# Mutating a minibinder against acylphosphatase

The target is acylphosphatase: MAEQIKSASRERMTILGDVDAVSFVPWIRRHAAKLGLVQTISSTSTGRIELDVAGPVELIDMMEMGCSLGPIDVWVEAIHRAPIKGETG

The starting minibinder is: SSDLAERMIDAHEDLIEHVEKKGPNKSNKKILEKYLEKIIDIVGVETLRKAIEKKGSKKLEKLLKKAAKQ

In silico complex, binder last:
Amino acid sequence: MAEQIKSASRERMTILGDVDAVSFVPWIRRHAAKLGLVQTISSTSTGRIELDVAGPVELIDMMEMGCSLGPIDVWVEAIHRAPIKGETG
Amino acid sequence: SSDLAERMIDAHEDLIEHVEKKGPNKSNKKILEKYLEKIIDIVGVETLRKAIEKKGSKKLEKLLKKAAKQ
Repeated sequence: MAEQIKSASRERMTILGDVDAVSFVPWIRRHAAKLGLVQTISSTSTGRIELDVAGPVELIDMMEMGCSLGPIDVWVEAIHRAPIKGETG
Repeated sequence: SSDLAERMIDAHEDLIEHVEKKGPNKSNKKILEKYLEKIIDIVGVETLRKAIEKKGSKKLEKLLKKAAKQ
């Protein structure tokens, strides 16, 4: 089945921790692109990154796993996921 | 497609190197295993094995067999 276009989920990820390394946002974008996810970084602040991700839920699960491990200069303490209401295709 | 498999291999190898440099623990190793399992589910074991051989990664070839055992 072609899942990515017809029933893509949208979720907000909030990444908390020692996540201020300048390399992390480019890393996030690259990782999402490798997985075929659409992402939008919605905010960055000290110890916190918020992004929207859209795609099949299995790929969003992988994105969470990747972010939790992150690049070498990042230490993720917690990731929160919330579905985005009112989504339309 | 082999392009997707190659990109997912690159993503997985980046995470492996990162975990090894930080000092792996049980939780991080479990996450790496589940990550590989998801790759297999998406691209199929044959496609992934061919992409791993093309890149020359014998380490990932062993991990692929280990993941199938669990």

Every structure and every effect on binding described here comes from computation, not experiment.

## A11->K

A11, on the binder's first helix, rests against target K34. Here A11->K sharply lowers predicted binding, and the starting design remains the parent sequence.

The lysine reaches target W27, H31 and K34, but hydrogen bonds from binder D14 to target W27 and binder Y35 to target H31 disappear. A long, positive side chain probably crowds this spot and may repel the target's lysine.

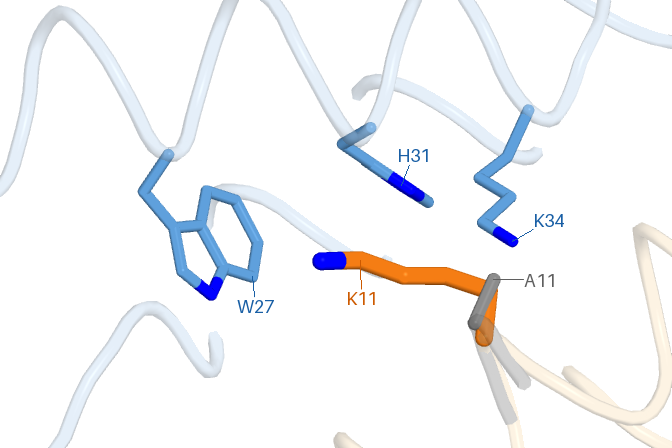
A11->K, with the old side chain in gray, the new one in orange, and target W27, H31 and K34 in blue. The close-ups each come from a single predicted structure, whose polar contacts are dashed; the discussion ignores those that don't recur across predictions.

## L32->F

Binder L32, on helix 2, touches target L69. The L32->F variant is predicted to be on par with the parent sequence and is not kept. The ring finds no lasting contact with the target, suggesting that the leucine's contact is dispensable.

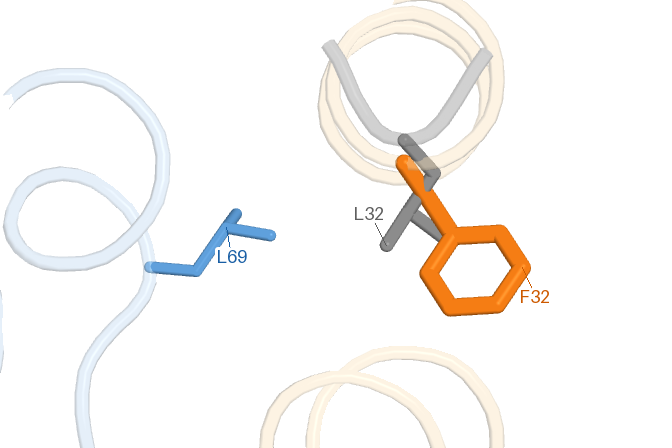
L32->F beside target L69.

## Y35->I

Binder Y35, on helix 2, hydrogen-bonds to target H31 and lies against M62 and M65. With Y35->I, predicted binding holds steady, and the tyrosine stays. Isoleucine retains only target M65, so the hydrogen bond appears not to be essential by itself.

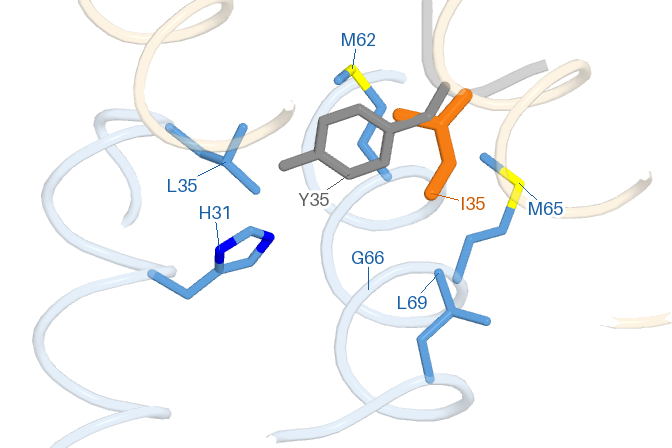
Y35->I among target residues including H31, M62 and M65.

## L15->Q, I31->L and K38->R

Binder L15, on helix 1, nestles among target W27, H31, G66 and L69. On helix 2, binder I31 meets target M65 and L69, while binder K38 forms a salt bridge with target D61 and touches M62 and M65. This variant's predicted engagement with the target fades markedly, and it is discarded.

Q15 hydrogen-bonds to the backbone of target G66 but loses W27. L31 keeps only target L69, R38 keeps only target M65, and binder K22 loses its backbone hydrogen bonds to the target. A polar glutamine in a largely hydrophobic pocket is a plausible culprit, though its effect is not isolated.

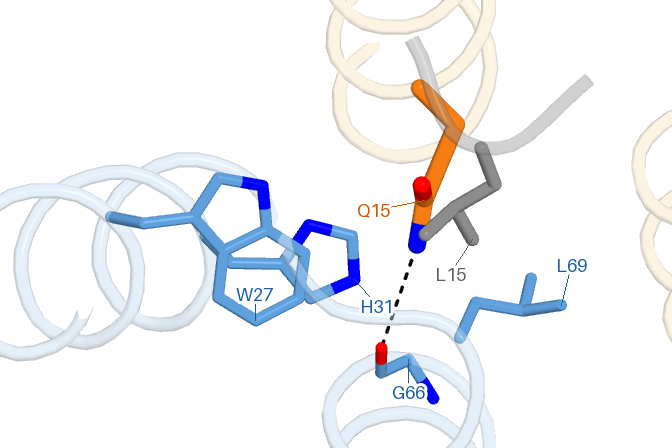
L15->Q amid target W27, H31, G66 and L69.

## R7->N

Binder R7, early in helix 1, lies against target K34. The R7->N variant is predicted to bind more avidly than the parent sequence, and replaces it.

Asparagine touches the same lysine, while binder K38 shifts from target M65 to E58. These contacts do not clearly explain the gain, but removing a positive charge beside target K34 may ease repulsion.

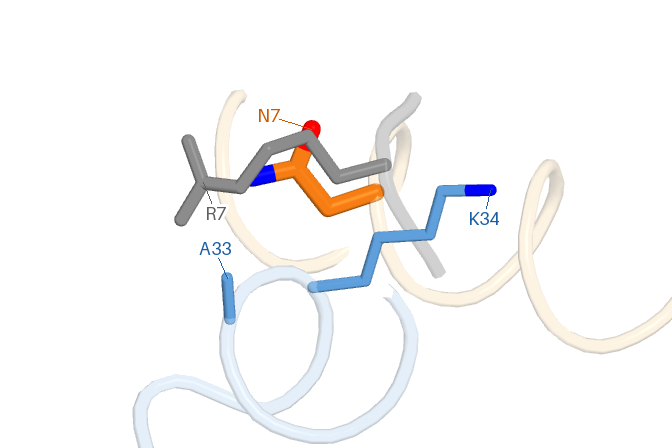
R7->N next to target A33 and K34.

## M8->V, K34->Y and Y35->M

Binder M8 touches target L35 and M62, the binder's own K34 grazes target M65, and binder Y35 contacts target H31, M62 and M65. If these mutations are applied, binding is expected to drop steeply, so none is kept.

Y34 and M35 both settle against target M65, but V8 only skims the surface, and binder positions 8, 35 and 38 all lose target M62. Uncovering that hydrophobic methionine may be the cost, though no single mutation can be blamed.

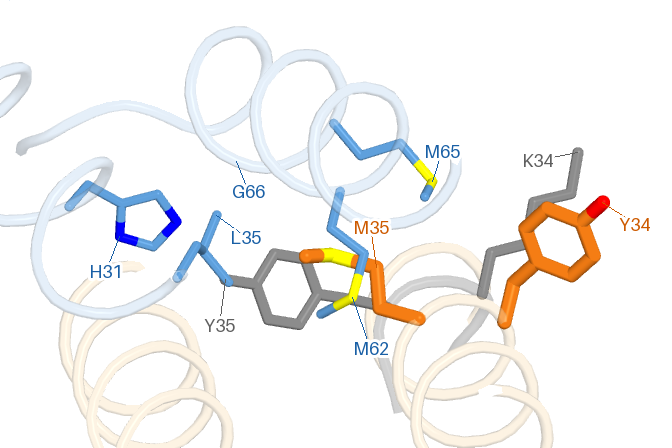
Y35->M and K34->Y near target H31, M62 and M65.

## D10->S, I31->M and I42->V

Binder D10 touches target K34, and binder I31 meets target M65 and L69. Binder I42, late in helix 2, brushes target I5, E58, L59 and M62. Here the mutations keep modelled binding steady, and the parent sequence stands.

S10 hydrogen-bonds to target K34, M31 keeps the same partners, and V42 leans on target L59. Losses elsewhere, including binder M8's contact with target M62, may offset the gains.

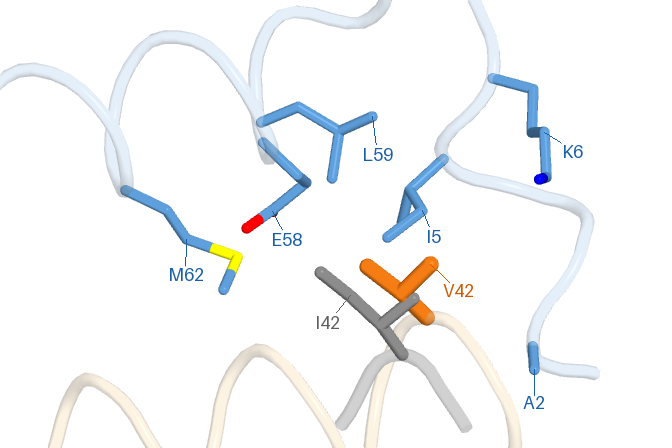
I42->V with nearby target residues including I5, E58, L59 and M62.

## H18->S

Binder H18, on helix 1, sits against target P71 and hydrogen-bonds to the backbone of I72. With H18->S, predicted binding improves, and the mutation joins the parent sequence.

Serine still touches target P71 and bonds to the backbone of G70 instead. Binder D14 also trades its hydrogen bond to target W27 for a salt bridge with target K34. A small hydroxyl-bearing side chain probably fits this target loop more comfortably than a ring.

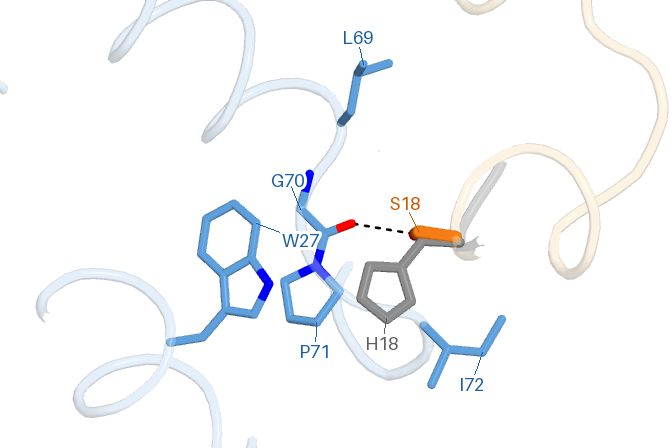
H18->S beside target G70, P71 and I72.

## L4->H, A5->L and I9->L

Near the start of helix 1, binder L4 grazes target K34 and L35, while binder A5 and I9 make no consistent contact. This variant's engagement with the target is expected to intensify, and all three mutations carry forward.

H4 hydrogen-bonds to the backbone of target L35 and nestles against L35 and L59, while both new leucines stay off the interface. Histidine seems the likeliest contributor, but the leucines could help by stabilizing the helix, and these effects cannot be separated.

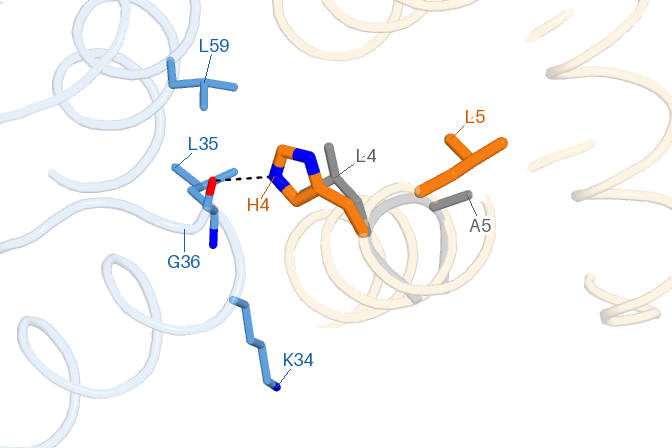
L4->H and A5->L, with target K34, L35, G36 and L59.

## N28->S, I31->T and V45->E

Binder N28 brushes target L69, binder I31 rests on target M65 and L69, and binder V45, on helix 3, lies outside the interface. This variant is predicted to bind about as well as the parent sequence and is set aside. Each position keeps its contact pattern, which may explain why the added polarity is tolerated.

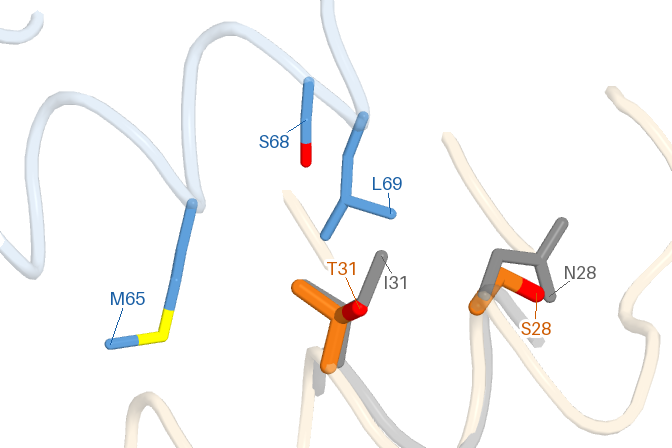
I31->T and N28->S near target M65, S68 and L69.

## V43->E

Binder V43, late in helix 2, has no regular partner on the target. If V43->E is applied, binding is predicted to stay flat, so valine remains. Glutamate finds no partner either, and its charge is probably too remote to matter.

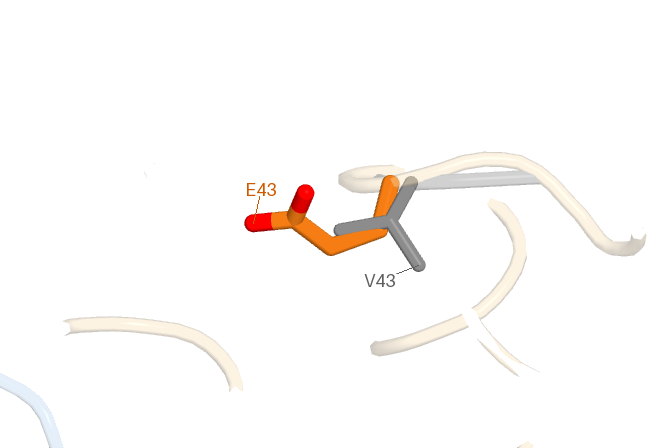
V43->E, with no target residue close enough to show.

## K38->S

Binder K38 makes a salt bridge with target D61 and lies along M62 and M65. Here K38->S leaves computed binding about level and is not adopted. Serine touches only target M62. The salt bridge apparently adds little, perhaps because water competes for both charges.

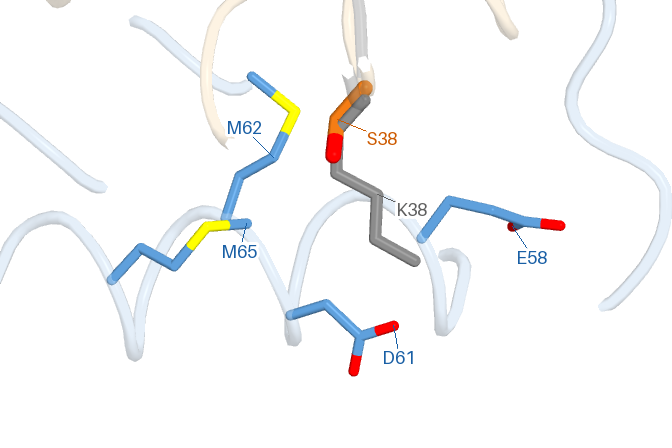
K38->S opposite target E58, D61, M62 and M65.

## I31->T

Binder I31, against target M65 and L69, now changes alone. With I31->T, predicted binding holds steady, and the parent sequence is retained. Threonine keeps both partners, probably because its branched shape resembles that of isoleucine.

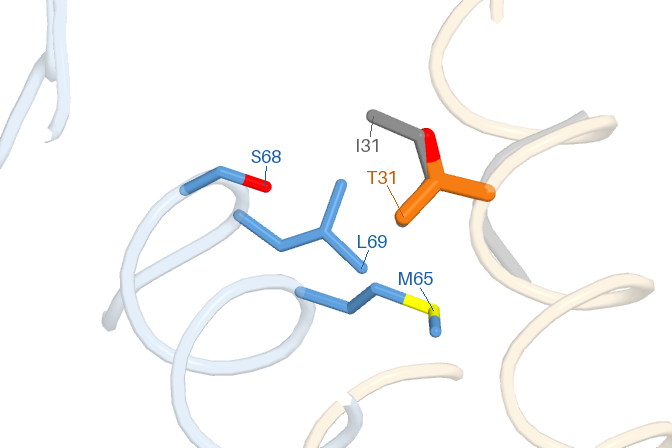
I31->T alongside target M65, S68 and L69.

## S18->F

Binder S18 hydrogen-bonds to the backbone of target G70. The S18->F variant's predicted engagement with the target fades, so serine stays.

Phenylalanine touches target W27, G70 and P71, but its side chain cannot make that hydrogen bond. With serine ahead of both histidine and phenylalanine, the loop seems to prefer a compact polar partner to a broad ring.

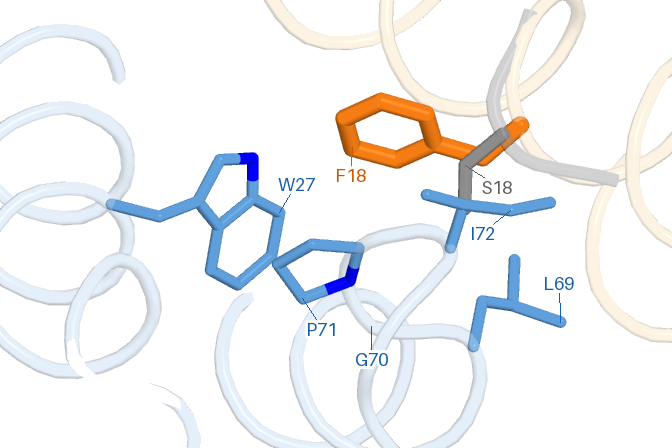
S18->F near target W27, G70 and P71.

## M8->W

Binder M8, on helix 1, contacts target M62. The M8->W variant is expected to bind about as well as the parent sequence and is not carried forward.

Tryptophan lies against target L35 and L59 and hydrogen-bonds to the L35 backbone, while binder H4 loses its own bond there. The exchange plausibly cancels out.

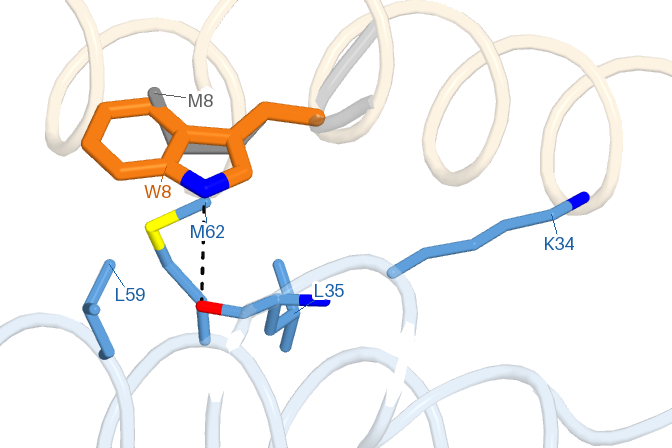
M8->W among target K34, L35, L59 and M62.

## V45->E

Binder V45 sits on helix 3, clear of the target. If V45->E is applied alone, modelled binding stays flat, and the mutation is dropped. Glutamate also remains out of contact, which probably accounts for the result.

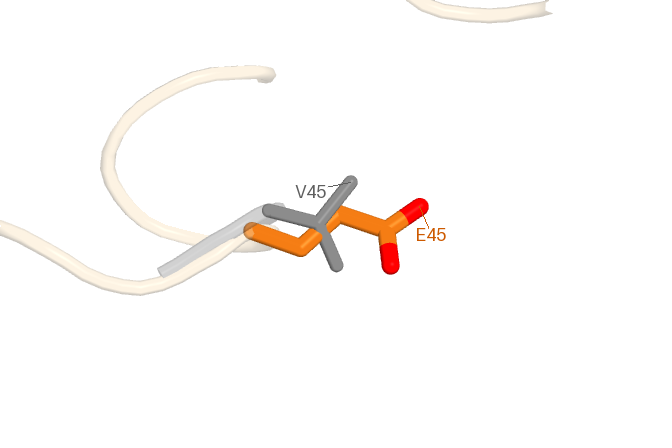
V45->E, with no target residue near enough to draw.

## What acylphosphatase wants from a binder

The best design carries L4->H, A5->L, R7->N, I9->L and H18->S, and is predicted to bind far better than the start, through a confidently modelled interface.

Its sequence is: SSDHLENMLDAHEDLIESVEKKGPNKSNKKILEKYLEKIIDIVGVETLRKAIEKKGSKKLEKLLKKAAKQ

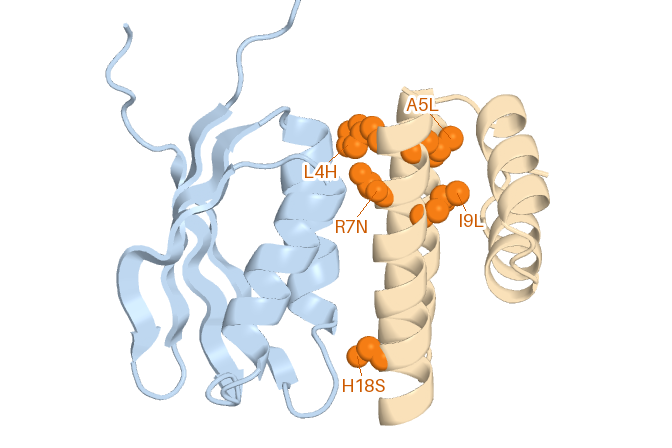
The final complex, with the target in pale blue, the binder in pale orange and the mutated side chains as orange spheres.

The predictions favor two binder helices covering the target's hydrophobic patch. Binder L15 sits among target W27, H31, G66 and L69, while binder M8, V19, I31, Y35 and I39 cover target M62, M65 and L69. Largely nonpolar side chains suit these positions, although threonine is tolerated at 31.

Around that patch, they favor polar groups that reach the target's backbone: binder S18 and K22 at the loop around target P71, and possibly binder H4 at target L35. Beside target K34, they favor neutral asparagine at binder position 7 and small alanine at 11, with binder D14 supplying an opposite charge. The salt bridge from binder K38 appears optional, and binder positions 43 and 45 accept glutamate.

The predictions argue against long, positive side chains at binder positions 7 and 11, and against rings at 18. More tentatively, since the evidence comes from combined mutations, they also disfavor making binder position 15 polar or leaving target M62 uncovered.